# A nanobody against the helices and strand edge of YlqD

A glutamine sits among the leucines, phenylalanine and methionine of one helix in YlqD, a protein from Bacillales. That helix and the strands beside it formed the site for this series of nanobody variants. All structures and outcomes here were computed with a structural model, so they are plausible but unconfirmed by measurement.

Target sequence: MKILQTATVKQILTEKSKRKLLETYMERKTQLLKECEQLRFEARKIEKSKKFQQAGLTANFEKETDRRKEKIKLLEFQIEQLHMLPLGSELKEKEVQAVVEIGIGDTWDEVSANKTIIIEDGVVKEIR

Starting nanobody: QVQLVESGGGMVQPGGSLRLSCAASGFTISEYIMSWVRRAPGKGPEWVSSISDPRGNTLYADSVKGRFTISRDNAKNTLYLQMNSLKPEDTALYYCAKHSLSGGEPSNDWGQGTQVTVSS

Structure prediction before any mutation:
């Protein structure tokens, strides 16, 4: 009889995978900074045109800028935390569904236990 | 929702002890690497200690090794930091942090922190 179980996927933090994660975080930060500059530019255009009936629109640009600044602060903290983690750390990434075969005579605790898939640089290194 | 609430900070004289707690909700603490991180006035964050999932292996920064002990109570879903032989340089805001990825991006969850002040 086949049953469905959740399996956890973890990535080993190697020099290679750490560099890839840092590049991803830095790219996202750069994009958010560009969006902040675009928002400042648009808000300045509205102020320069003296569209005072658009005061609510200027406040909306400030709100959107603040949201992005908060995301930038979160990314900066995440980058610092990633630098602090020892190489070899296992980071939980996602859960996947696994099909598990069970039969009469199986040890229930063994066949019913959720499994963990350990990936190192794109290769399944361990299943436990 | 994921929440981390630090407590147990305070003022203490050099040589004293404090026990920090981090109550977690919205996730199972033993499924993640958990850390204590501190930020002293005018300084960037400094890693203090980590405990691994689910085997519970512990790691410490050299500056706290032998004085601090990280632990967790999985039944209470709570992370602890026992701090002994405290020194003025341990003065900082202490945060607990959950380390994970989500869709290839950082899943960064931390609390507001608890202040530890060591002064004579």
């Amino acid at each position: 009889m086949k049953i469905l179980q959740t399996a956890t996927v973890k990535q080993i933090l190697t020099e290679k995978s750490k560099r890839k994660l840092l590049e991803t975080y830095m790219e996202r930060k750069t994009q958010l900074l560009k969006e902040c500059e675009q928002l400042r530019f648009e808000a300045r255009k509205i102020e320069k045109s003296k569209k005072f009936q658009q005061a609510g629109l200027t406040a909306n640009f400030e709100k959107e800028t603040d949201r992005r600044k908060e995301k930038i602060k979160l990314l900066e903290f995440q980058i610092e935390q990633l630098h602090m983690l020892p190489l070899g750390s296992e980071l939980k990434e996602k859960e996947v569904q696994a099909v598990v075969e069970i039969g009469i005579g199986d040890t229930w605790d063994e066949v019913s236990a959720n499994k963990t898939i350990i990936i190192e640089d794109g290769v399944v290194k361990e299943i436990r | 929702q994921v929440q981390l609430v630090e407590s147990g900070g305070g003022m203490v004289q050099p040589g004293g002890s404090l026990r920090l707690s981090c109550a977690a909700s919205g996730f199972t603490i033993s499924e993640y690497i958990m850390s204590w991180v501190r930020r002293a006035p005018g300084k960037g964050p400094e890693w203090v200690s980590s405990i691994s999932d689910p085997r519970g292996n512990t790691l410490y920064a050299d500056s706290v090794k032998g004085r601090f002990t990280i632990s967790r109570d999985n039944a209470k879903n709570t992370l602890y930091l026992q701090m002994n032989s405290l020194k003025p340089e341990d003065t900082a805001l202490y945060y607990c942090a959950k380390h994970s990825l989500s869709g290839g991006e950082p899943s960064n969850d931390w609390g507001q922190g608890t202040q530890v002040t060591v002064s004579s």

Numbering runs sequentially along each chain, without an antibody scheme. At the start, the binder's H99 lay against that glutamine, target Q81, while its L101 made a backbone hydrogen bond with target K92 in a strand. Framework residues P45, W47 and W110 covered the target helix from L74 to M84. Each round changed the baseline, meaning the best nanobody so far.

## CDR2 and the CDR3 loop

Round 1, L59->F + E105->W, gave a predicted loss. In the baseline, L59 rested on target P86 and E105 formed a salt bridge with target R28. The variant could not be placed reliably, so losing the charge pair is only a possible explanation.

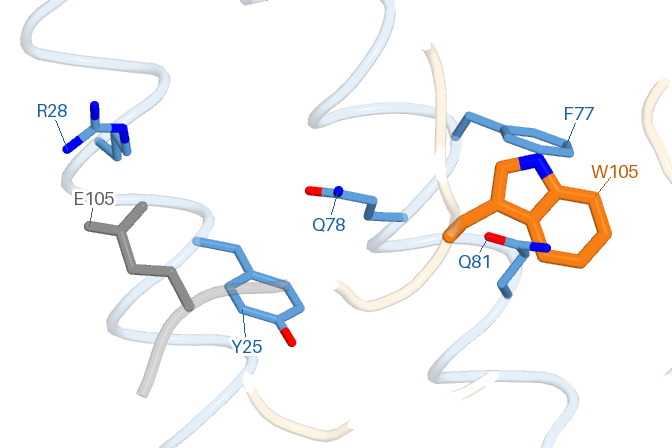
E105->W laid onto the earlier pose near target Y25, R28 and Q78, with the old side chain gray, the new one orange and target residues blue. Only one of the repeated predictions is pictured each time, with dashes for its possible hydrogen bonds; only those that persist from model to model count as bonds in the text.

Round 2, P54->E + P106->L, was predicted to boost binding and became the baseline. P54 had only grazed target K10, whereas E54 formed a salt bridge with it. P106 had lain on target L75 and Q78; in a shifted pose, L106 nestled among target Y25, Q81, L82 and L85, its backbone hydrogen-bonded to Y25. Either the charge pair or the fuller hydrophobic packing could have helped.

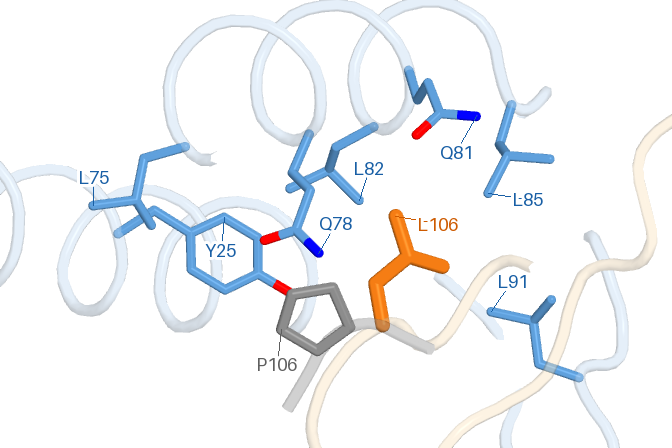
P106->L among target Y25, L75, Q78, Q81, L82 and L85.

Round 3, S52->I + E54->D, produced a large predicted gain and was carried forward. S52 had lacked a steady partner, but I52 met the nonpolar ring of target P86. The pose moved again, bringing binder I33 onto target L85 and giving H99 a hydrogen bond to target Q81. Neither the shorter D54 nor its neighbour D53 retained a salt bridge to target K10, which suggests those bridges were dispensable.

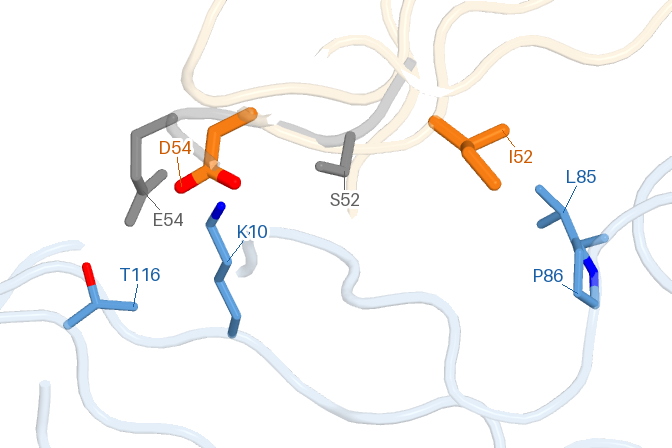
S52->I + E54->D with target K10, L85 and P86.

## Along the target's helices

Round 4, I52->Y + N108->L, was inferior by the score. Y52 still reached target P86. L108 lay against target F77, but could not make the hydrogen bond that N108 had made to target Q81. The bonds from H99 to target Q81 and from the G104 backbone to target E93 also disappeared, so the added packing may not have repaid the polar losses.

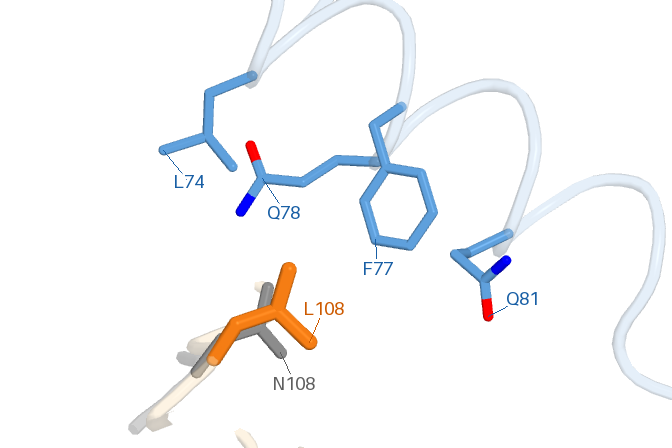
N108->L beside target F77, Q78 and Q81.

With S30->R + N108->M, round 5 was predicted to bind much more weakly. Neither residue at position 30 held a steady contact. M108 settled on target F77 and Q78 in place of the bond to Q81, and binder G104 again lost its backbone bond. Together with round 4, this suggested that position 108 preferred a polar amide, although neither round isolated it.

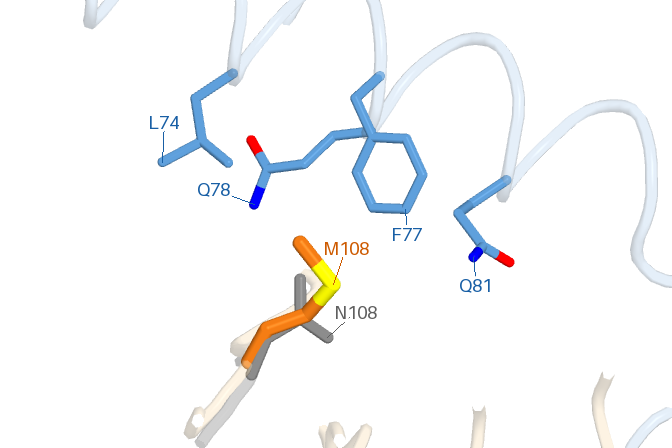
N108->M beside target F77, Q78 and Q81.

Round 6 combined I52->Q + L106->I, for a large predicted loss. The polar Q52 left target P86 and merely brushed S89 and E90. I106 kept the backbone bond to target Y25 and added one to Q78, but its packing moved from target Y25, Q81 and L82 to L21, L82 and L85. Uncovering the proline or branching the side chain closer to the backbone could each have been costly.

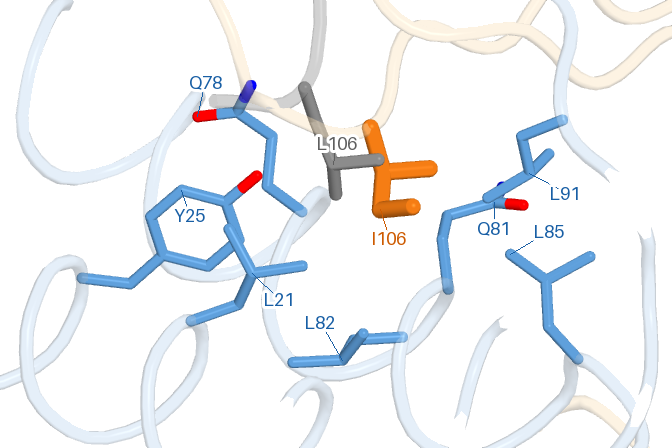
L106->I among target L21, Y25, Q78, Q81, L82 and L85.

In round 7, L101->I + L106->H was predicted to diminish binding sharply. I101 retained the leucine's contacts with target Q11, L91 and E93 and added L21, but lost the backbone pairing with K92. H106 found no steady partner, the pose shifted, and N108 let go of target Q81. The more polar imidazole probably suited the largely hydrophobic recess poorly, though the broken strand pairing may also have mattered.

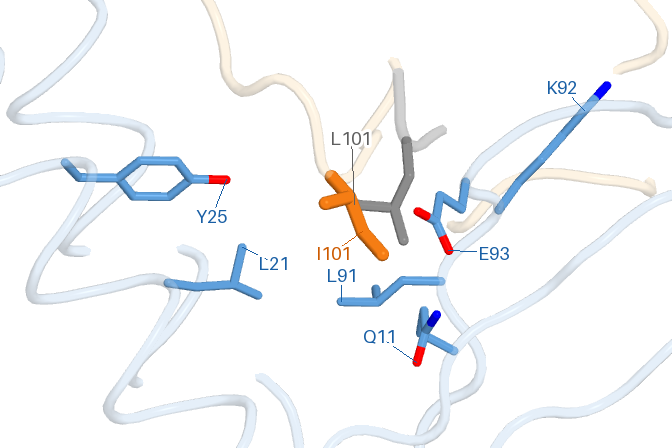
L101->I near target Q11, L21, L91, K92 and E93.

Round 8, G103->R + L106->V, was far inferior by the score. G103 had skimmed target E93, and the arginine formed no lasting contact despite its complementary charge. V106 held on to target Y25 but no longer reached Q81 or L82, suggesting that valine was too short. The hydrogen bonds from binder G104 and N108 were lost too.

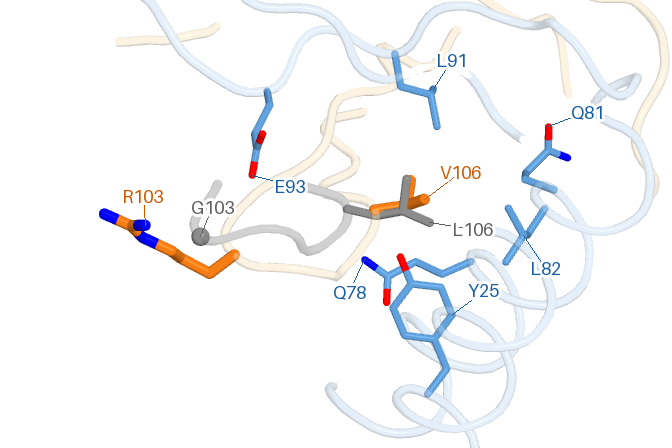
G103->R + L106->V with target Y25, Q81, L82 and E93.

Round 9 introduced H99->R + G104->P and brought a large predicted loss. R99 still hydrogen-bonded to target Q81 and also bonded to the backbone of Q78. Proline, which has no backbone NH, gave up the glycine's bond to target E93 and scarcely met R28. As the pose shifted, binder I33, P45 and L59 came off target L91, F77 and P86, respectively. A long charged side chain or a stiffened loop may have displaced the nanobody.

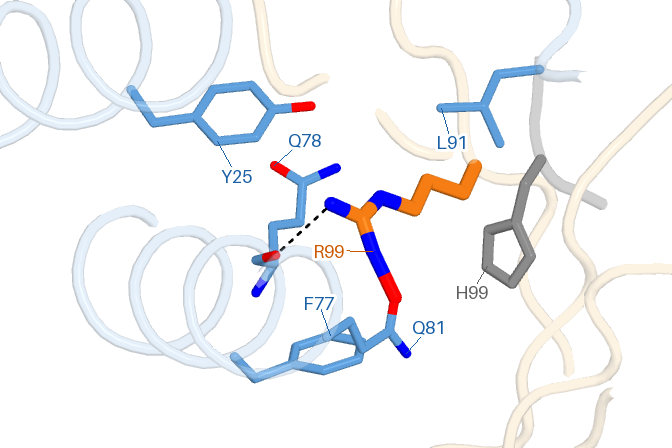
H99->R near target F77, Q78, Q81 and L91.

## The strand edge and charged rim

Round 10, E31->H + S100->D, was predicted to bind more weakly than the baseline, still the round 3 design. E31 had formed a salt bridge with target K92, albeit near the like-charged E95, while H31 only grazed target K10 and K92. D100 lay against target K92 more fully than the serine had, but without a salt bridge. The missing charge pair may explain the result, along with hydrogen bonds lost at binder G104 and N108.

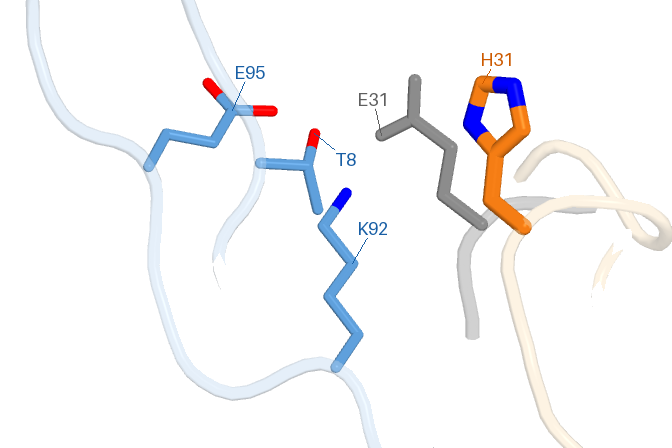
E31->H beside target K92 and E95.

For E31->Y + E105->Q in round 11, the predicted loss was large. Y31 made only glancing contact with target K10 and K92, and Q105 replaced the salt bridge to target R28 with a hydrogen bond. No other contacts changed, so the removal of the acidic charges was the likely cause, though their shares could not be separated.

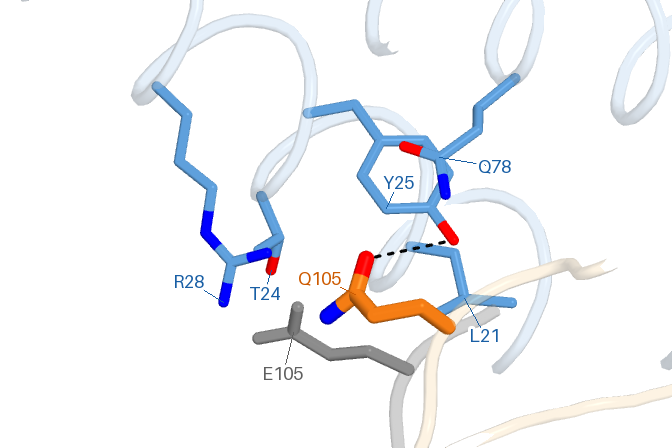
E105->Q near target L21, T24, Y25 and R28.

Round 12, I33->L + L101->H, was predicted to diminish binding greatly. L33 kept target L85 and L91 and added S89, while H101 preserved the leucine's partners and backbone pairing. These local contacts did not explain the result. The pose did shift, however, and binder H99, G104 and N108 all lost hydrogen bonds, although I52 gained a backbone bond with target E90.

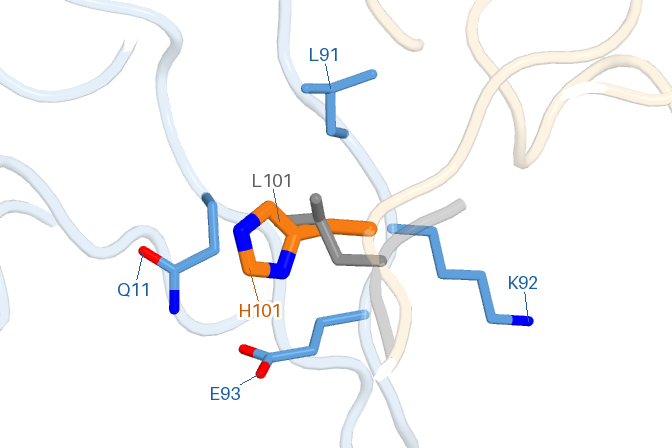
L101->H against target Q11, L91, K92 and E93.

Round 13 paired E31->H + G104->F and was far inferior by the score. H31 again forfeited the salt bridge to target K92. F104 leaned on target T24 instead of bonding to E93, and binder L106 drew away from target Q81 and L82. A bulky ring in place of glycine may have distorted the loop.

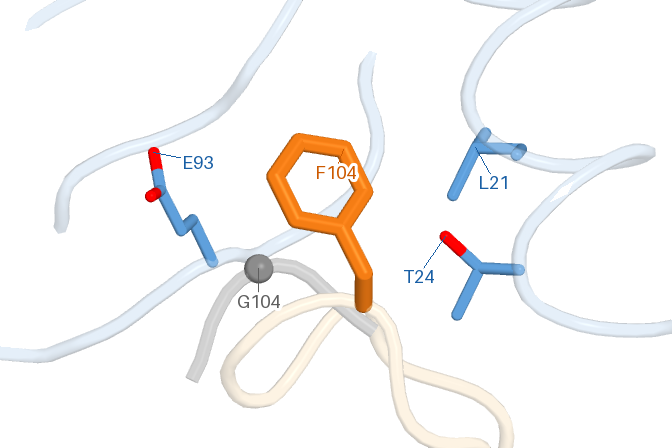
G104->F near target L21, T24 and E93.

## Between helix and strand

Round 14, L59->I + H99->L, was predicted to bind more tightly and became the baseline. Position 59 moved from target P86 to M84. L99 exchanged the histidine's hydrogen bond for packing against target Q81, L85 and L91. Leucine plausibly suited this leucine-lined junction, though I59 may share the credit. Binder G104 lost its bond to target E93 here as well, so that bond was apparently not essential.

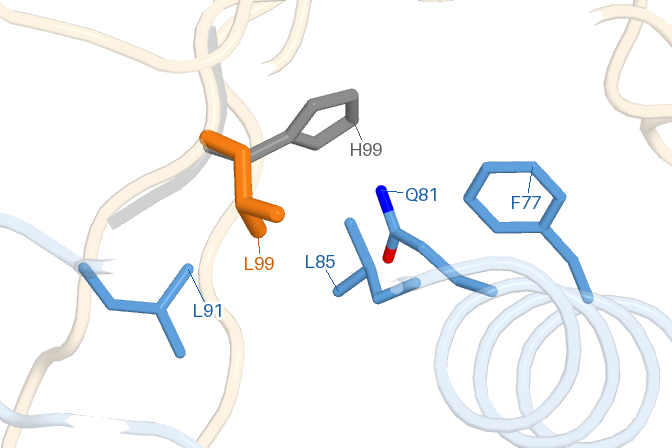
H99->L among target F77, Q81, L85 and L91.

Round 15, L99->H + N108->M, gave a large predicted loss. H99 regained its hydrogen bond to target Q81 but did not cover L85 and L91, while M108 traded its predecessor's bond to target Q81 for contact with F77. This was consistent with a preference for a hydrophobe at 99 and an amide at 108.

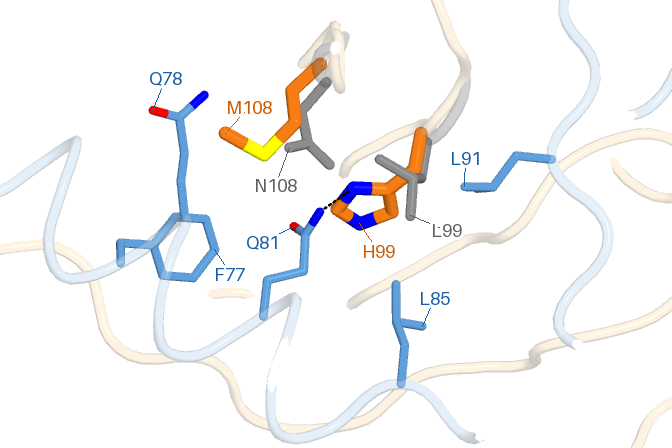
L99->H + N108->M with target F77, Q81, L85 and L91.

## The interface as a whole

The best design came from round 14 and was far superior to the start by the score. It carried S52->I + P54->D + L59->I + H99->L + P106->L, and its interface was modelled with confidence.

Final nanobody: QVQLVESGGGMVQPGGSLRLSCAASGFTISEYIMSWVRRAPGKGPEWVSSIIDDRGNTIYADSVKGRFTISRDNAKNTLYLQMNSLKPEDTALYYCAKLSLSGGELSNDWGQGTQVTVSS

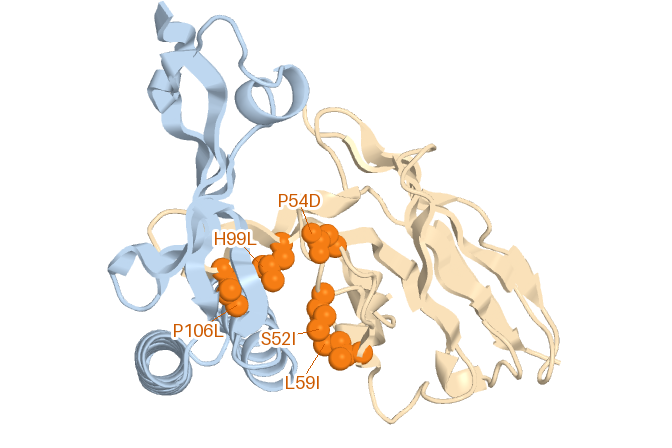
The whole final complex, with the target pale blue, the binder pale orange and side chains that differ from the start as orange spheres.

Against YlqD, the predictions favor a hydrophobic CDR3 arranged around target Q81. That means leucine at 99 to span target L85 and L91, leucine at 106 to fit between target Y25 and L82, and asparagine at 108 to bond with the glutamine itself. Leucine at 101 covers the strands while its backbone pairs with target K92.

Around this core, they favor nonpolar side chains at 52 and 59 facing target P86 and M84, with framework V37, P45, W47 and W110 covering the helix around target F77 and M84. At the rim, they favor glutamates at 31 and 105, opposite target K92 and R28.

Because changes came in pairs, what to avoid remains an inference. The predictions weigh against neutralizing those glutamates, putting beta-branched residues or histidine at 101 or 106, making 108 hydrophobic, and replacing the CDR3 glycines with bulky or rigid residues.